Binding a protein surface that mixes aromatic and aliphatic side chains with amides and charges poses a problem of chemical balance: nonpolar groups must be shielded from water, while polar groups must either stay solvated or find new partners. The surface in question belonged to a Nudix hydrolase domain-containing protein from the Patescibacteria group, possibly a single domain of it, and the binder was a helical miniprotein of 64 residues. All structures and effects on binding described here came from computational prediction, and none was measured at the bench.

Target sequence: MRNIKVEYHKVVDILIFNDKHQLALQKRALSDKSFPGHWDFSAGGHIDRNEEAQKAAEREILEELGVSGQAIFMSQEYFQYPDWDPSILRDVETSIFKMFYNGPFRINSKEVEKIIFFDLRTIQKMIDQGNKFHPEFLLTWQKGIVLHAV

Starting binder sequence: SVIEEIEEIIEKLNKRVKQHIKNLKKEAKTESPEELARDSYLFLFGLAKNGEYKLERVLEKAKQ

Computed backbone of the complex, before any changes:
Amino acid sequence: MRNIKVEYHKVVDILIFNDKHQLALQKRALSDKSFPGHWDFSAGGHIDRNEEAQKAAEREILEELGVSGQAIFMSQEYFQYPDWDPSILRDVETSIFKMFYNGPFRINSKEVEKIIFFDLRTIQKMIDQGNKFHPEFLLTWQKGIVLHAV
Amino acid sequence: SVIEEIEEIIEKLNKRVKQHIKNLKKEAKTESPEELARDSYLFLFGLAKNGEYKLERVLEKAKQ
Repeated sequence: MRNIKVEYHKVVDILIFNDKHQLALQKRALSDKSFPGHWDFSAGGHIDRNEEAQKAAEREILEELGVSGQAIFMSQEYFQYPDWDPSILRDVETSIFKMFYNGPFRINSKEVEKIIFFDLRTIQKMIDQGNKFHPEFLLTWQKGIVLHAV
Repeated sequence: SVIEEIEEIIEKLNKRVKQHIKNLKKEAKTESPEELARDSYLFLFGLAKNGEYKLERVLEKAKQ
């Protein structure tokens, strides 16, 4: 544990809600080298060099979910959490966005196994039951950001 | 009561710890030490964050 490398990441995370106030969660592809099969935000990813967070959010929504639309900026957050590689600690700056969309999605199956709308109460039950969630989502959930966004 | 709420939270956390130990022993037959350590680290991280979330709700109710 004393040889932990810190990796710095600048990312976007997107919370997609439908008109029933349900949050779409993606399940990460089982082939993903990072947190395979974990539940995660609706979409997300790294901000490219010289890319604004707004454009990164809209690009990731299109690339992962096949959806074009305008994302609404919510907040900028700073998190640290264990990486999938246990020798790495992630130090993350995330810009969190929300978007209202009822579906359907055209998922990129290379990156996303599936995407499902859940009631927030159901998400809490899934967490309580020990379902696997990406740590960044758990930190966002714990801070109440999802509840505030809906 | 506050005591009952705290007890329920702790009991649910204990159940999950026991289940994790059981899973870890089963997985030790096929998983590397690195994989076992990673799984336990992530388990403890998630358990702690959910426990904090639930106890914060109890604290807020006790302030009312």

Each design was made from the best sequence up to that point, called the parent sequence, and compared with it. Substitutions always refer to the binder. The starting sequence could not be placed reliably on the target, so its residues had no assignable contacts.

The first design, F45E, exchanged an aromatic ring in the binder's second helix for a carboxylate. The substitution was expected to reduce affinity. The binding mode remained undefined, and although losing a large nonpolar side chain was a plausible cause, no contact could confirm it.

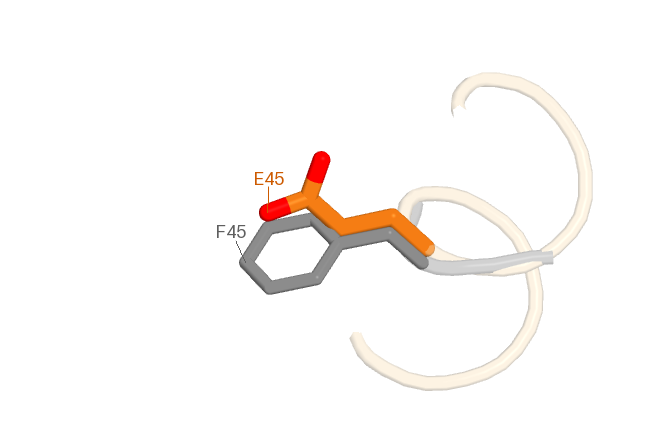
F45E, with the parent overlaid on the new pose and no target residue near enough to draw; in the close-ups, old side chains are gray, new ones orange and target residues blue. The close-ups each come from a single predicted structure, whose polar contacts are dashed; the discussion ignores those that don't recur across predictions.

R16Y+Y53M replaced an arginine in the first helix and a tyrosine in the second, neither with a known partner. Lower affinity was predicted for the pair. The complex was still unresolved, and the effects of the two substitutions could not be separated.

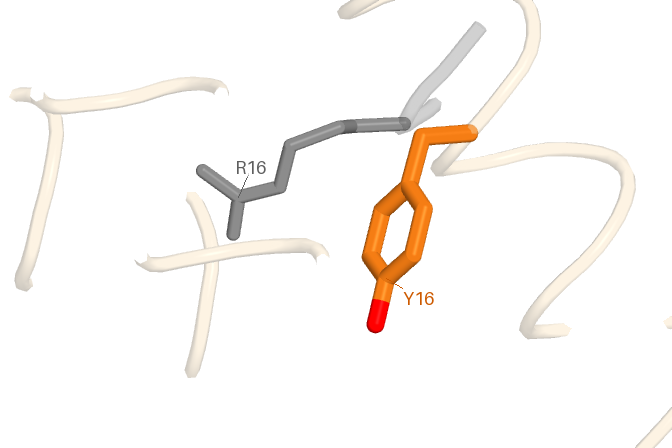
R16Y, with the parent overlaid on the new pose and no target residue within drawing range.

R16S shortened the same arginine to a small hydroxyl-bearing residue. Affinity was expected to stay essentially unchanged, and the parent sequence was retained. The new Ser16 formed a hydrogen bond with the backbone of target Asp128, which apparently was not enough to give an overall advantage.

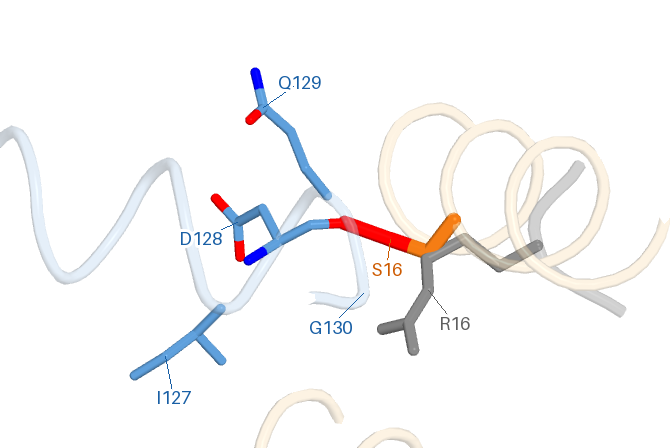
R16S beside target Ile127, Asp128, Gln129 and Gly130.

In L42K+K54R, a leucine of the second helix became charged and a lysine on that helix became arginine; neither original residue had an established contact. This design was expected to reduce affinity. No dependable pose emerged. Placing a charge at a hydrophobic position was the more drastic change, but its share of the loss was unknown.

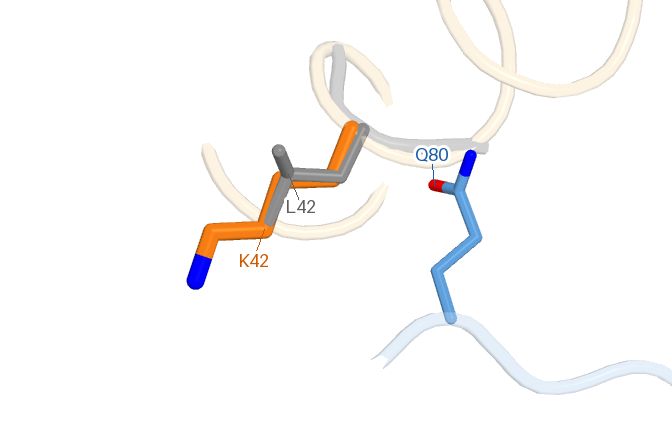
L42K near target Gln80, with the parent overlaid on the new pose.

F45L+K49L put leucines on successive turns of the second helix, in place of a ring and a charged side chain whose partners were undetermined. A reduction in affinity was predicted. The binder's position stayed uncertain, so there was no structural account of the result.

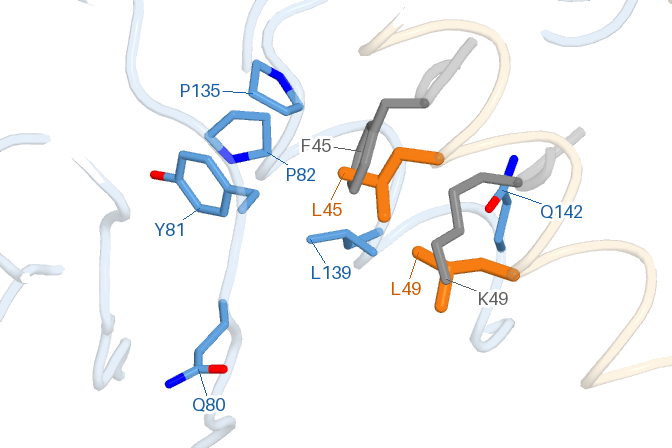
F45L+K49L with target Gln80, Tyr81, Pro82, Pro135, Leu139 and Gln142.

Y53L converted the binder's Tyr53, still without an assigned contact, to a smaller aliphatic residue. The model anticipated weaker binding. Leu53 had no interpretable contacts either, leaving open whether the ring or its hydroxyl had mattered.

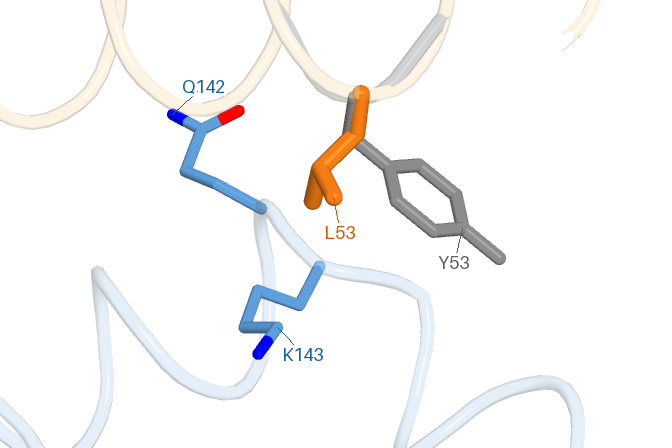
Y53L near target Gln142 and Lys143, with the parent overlaid on the new pose.

R16E+K54Q reversed one positive charge and neutralized another, at binder positions with no defined partners. Together they were expected to lower affinity. The binder had become more negative, but without a credible complex an electrostatic explanation was only a conjecture.

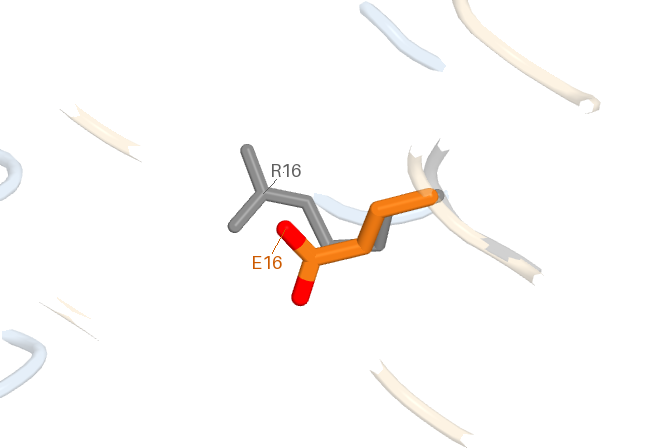
R16E, with the parent overlaid on the new pose and no target residue close enough to appear.

R38V introduced a short, branched side chain early in the second helix, where the arginine's contacts were unknown. Affinity was predicted to fall. The pose remained ambiguous; valine's shorter reach and poorer fit to helical geometry were both possible contributors.

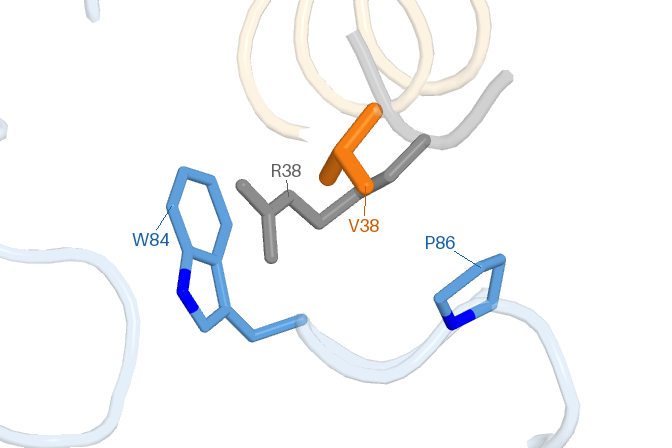
R38V with target Trp84 and Pro86.

E34I+Y41F removed a carboxylate and a phenolic hydroxyl from the second helix, neither yet linked to a target residue. The combination was expected to reduce affinity. Making these positions more hydrophobic did not settle the binder on the target, and the cause of the loss was unclear.

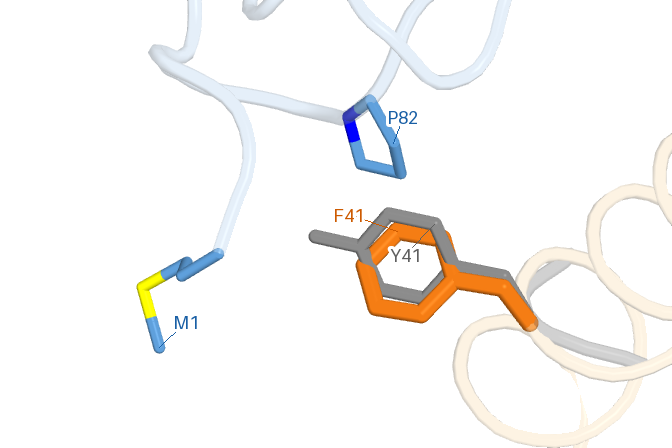
Y41F with target Met1 and Pro82.

G46L added a side chain in the middle of the second helix, where glycine had no assigned contact. This substitution was expected to enhance affinity greatly, and the design became the parent sequence. A well-defined complex now appeared, with Leu46 nestled against Pro135, Leu138 and Leu139 of the target. The leucine probably covered a nonpolar patch that glycine could not reach, and it may also have stiffened the helix. Binder residues Arg38, Leu42, Phe45, Lys49 and Tyr53 lined the same interface, which suggested in hindsight why altering them might have been costly.

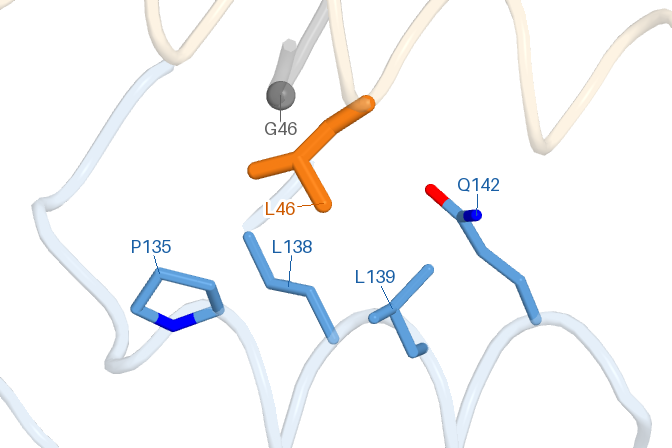
G46L with target Pro135, Leu138, Leu139 and Gln142.

R16M+L42M changed two interface residues. Binder Arg16 had hydrogen-bonded to the backbone of target Ile127 and Asp128 and rested against the latter, while Leu42 had lain against target Phe35, Pro82 and Trp84. The design was expected to reduce affinity. Met16 made no persistent contact, and Met42 kept Phe35 and Pro82 but traded Trp84 for Pro135. Elsewhere, binder Phe45 and Tyr53 reached target Leu139, and Arg57 bonded to the backbone of target Lys143. These gains seemingly did not offset the lost hydrogen bonds or the altered packing, though neither substitution could be singled out.

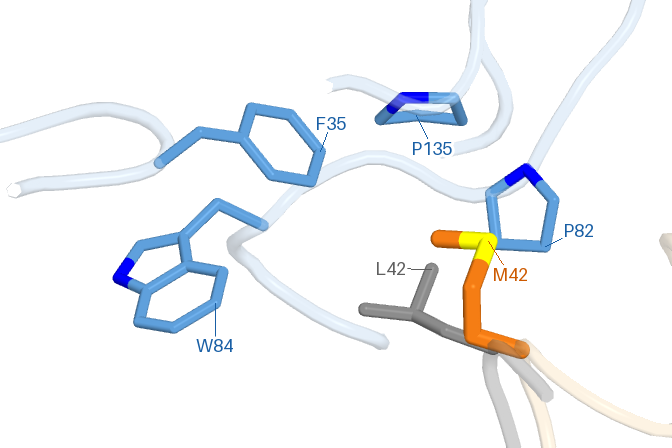
L42M among target Phe35, Pro82, Trp84 and Pro135.

K49E reversed the charge of a binder lysine that had leaned on target Leu139. A large drop in affinity was predicted. Glu49 still touched Leu139, and binder Asn50 gained a hydrogen bond to target Gln142. However, binder Arg16 lost its bond to the Ile127 backbone and its packing against Asp128, and Leu42 parted from target Phe35. A carboxylate may have suited the edge of the nonpolar patch less well than lysine's long hydrocarbon stem, shifting the binder, but the local contacts did not explain so large an effect.

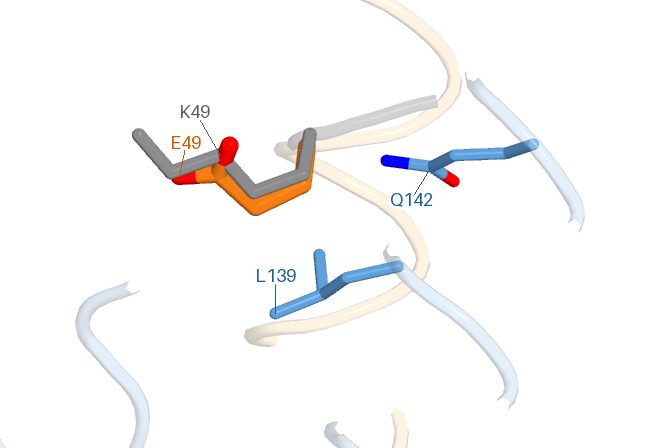
K49E with target Leu139 and Gln142.

R38F replaced an arginine that had both lain against target Trp84 and hydrogen-bonded to its backbone. The substitution was expected to diminish affinity. Phe38 contacted target Asp83, Trp84 and Pro86 but could not supply the side-chain hydrogen bond, and binder Leu42 moved from Phe35 and Trp84 toward Pro135. This target loop appeared to prefer a long side chain with a polar tip, consistent with the earlier result for valine.

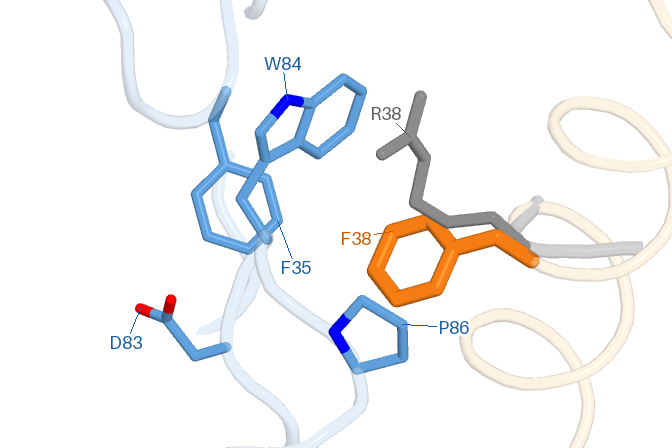
R38F with target Phe35, Asp83, Trp84 and Pro86.

F45Y added a hydroxyl to the binder ring that sat against target Tyr81 and Pro82. Predicted affinity declined. Tyr45 kept the same partners, so the contacts offered no direct explanation. The hydroxyl may have lost hydration without gaining a hydrogen bond, which would fit the unfavorable prediction for the more polar glutamate at this position.

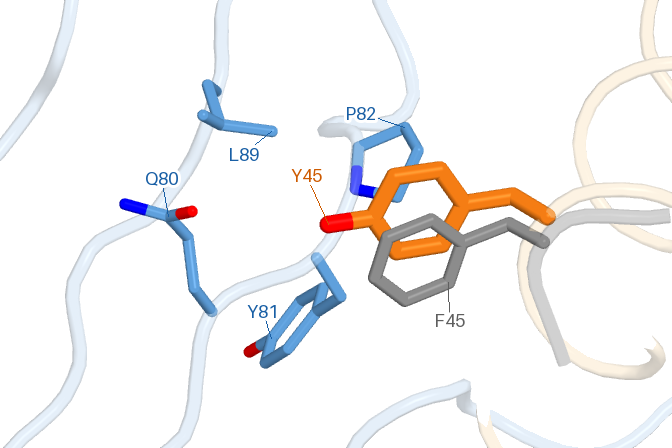
F45Y with target Gln80, Tyr81, Pro82 and Leu89.

N14S+N50D altered an asparagine in the first helix that had no lasting target contact and another in the second helix that touched target Gln142. The pair was expected to enhance affinity and was carried forward as the new parent sequence. Ser14 likewise made no stable contact, while Asp50 stayed against Gln142. The backbone of binder Leu46 gained a hydrogen bond to Gln142, and Arg16 loosened its hold on target Ile127 and Asp128. A better seating of Gln142 against the second helix was a reasonable inference, but neither substitution was tested alone.

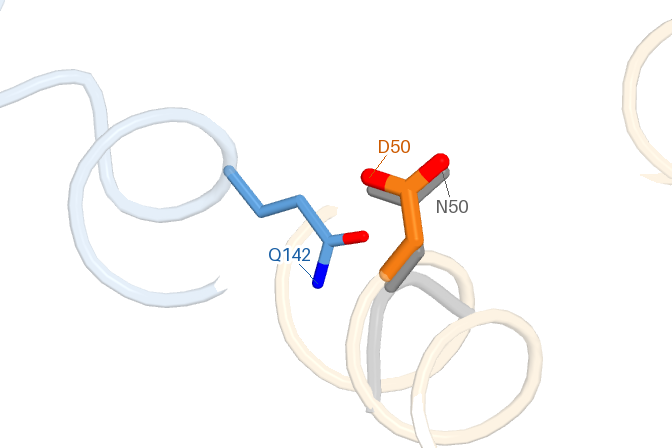
N50D beside target Gln142.

Y53F+R57E modified the far end of the second helix, where Tyr53 had rested on target Gln142 and Lys143 and Arg57 had hydrogen-bonded to the Gln142 backbone. This design was expected to reduce affinity. Phe53 preserved the tyrosine's contacts and added Leu139, whereas Glu57 had no consistent partner. Binder Glu31 gained a salt bridge with target Lys132, but Leu42 withdrew from Phe35 and Trp84. Glutamate cannot donate a hydrogen bond to a backbone carbonyl, which may have contributed, although the missing tyrosine hydroxyl could not be excluded.

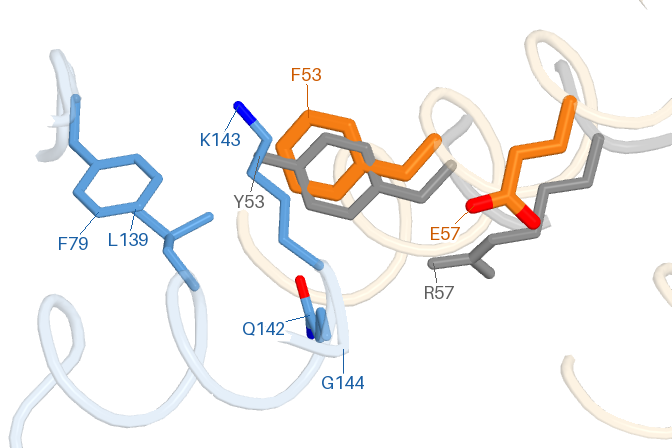
Y53F+R57E with target Phe79, Leu139, Gln142, Lys143 and Gly144.

R16N shortened a binder arginine that by then only grazed target Ile127, Asp128 and Gln142. Affinity was predicted to fall sharply. The binder could no longer be placed with confidence, a result that such faint contacts did not explain. Charge or helix stability might have been involved, but serine had been tolerated here in the starting sequence, so the effect may have depended on the rest of the binder.

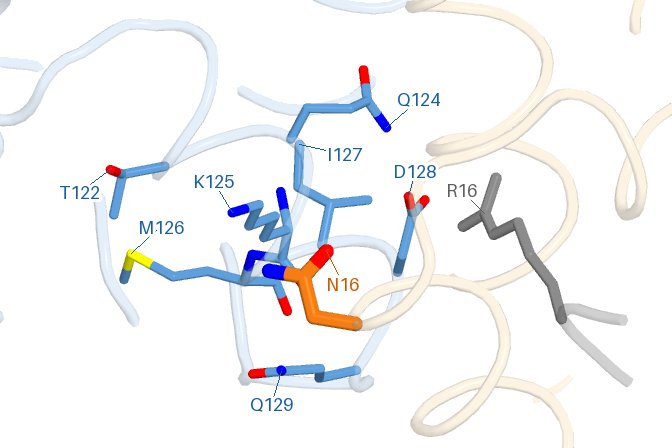
R16N overlaid on the parent's pose, near the target segment that includes Ile127, Asp128 and Gln129.

R38P+D39N changed adjacent binder residues: Arg38, which had engaged the side chain and backbone of target Trp84, and Asp39, which had formed a salt bridge with target Lys132. The pair was expected to reduce affinity severely. Pro38 touched only target Pro86, Asn39 had no steady partner, and binder Leu42 again left Phe35 and Trp84 for Pro135. The loss of both polar anchors, perhaps compounded by proline distorting the helix, was the likely cause, though their individual costs were not resolved.

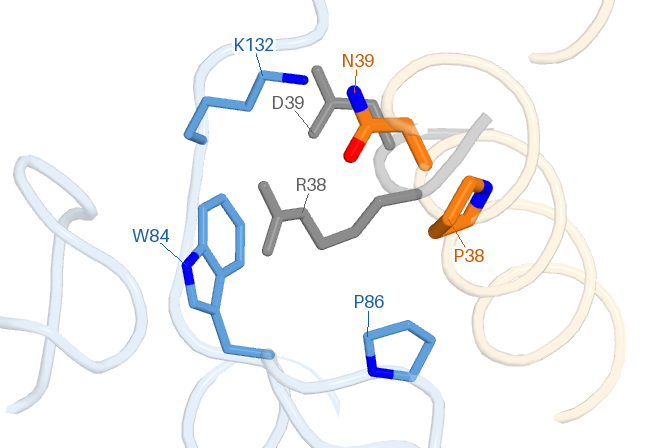
R38P+D39N with target Trp84, Pro86 and Lys132.

The best design overall was G46L+N14S+N50D, which had a confidently modelled interface and was expected to bind far more strongly than the starting sequence.

Final binder sequence: SVIEEIEEIIEKLSKRVKQHIKNLKKEAKTESPEELARDSYLFLFLLAKDGEYKLERVLEKAKQ

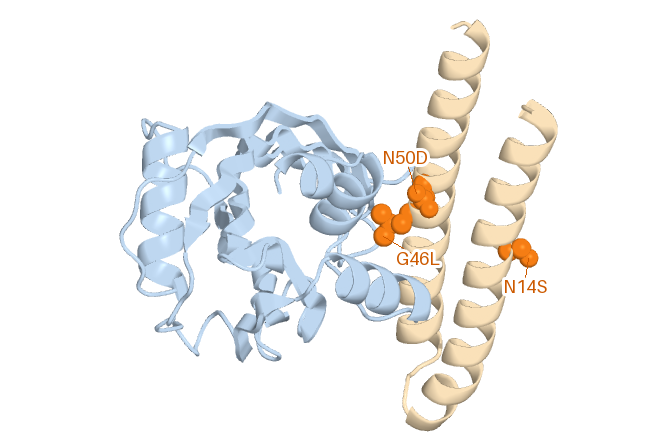
The final complex, with the target in pale blue, the binder in pale orange and side chains that differ from the start as orange spheres.

Taken together, the predictions favored a binder that laid a nonpolar stripe of its second helix across the target. The clearest preference was for leucine over glycine at position 46, against target Pro135, Leu138 and Leu139. Binder Leu42 covered Phe35, Pro82 and Trp84, Phe45 met Tyr81 and Pro82, and Tyr41 also rested on Pro82. Long or polar side chains bordered this stripe: Arg38 at target Trp84, Asp39 at Lys132, Lys49 along Leu139, and Asp50, Tyr53 and Arg57 around Gln142. From the first helix, Glu27 paired with target Lys132, and Gln19 and Asn23 engaged Gln129; these three positions were never varied. Arg16 was best retained despite its slight contact.

The predictions disfavored added polarity at binder position 45, a negative charge at 49, asparagine at 16, and nonpolar replacements for Arg38, with proline especially suspect though tested only in a pair. Designs that drew Leu42 away from target Phe35 or Trp84 were consistently expected to bind less well, even when they gained contacts elsewhere.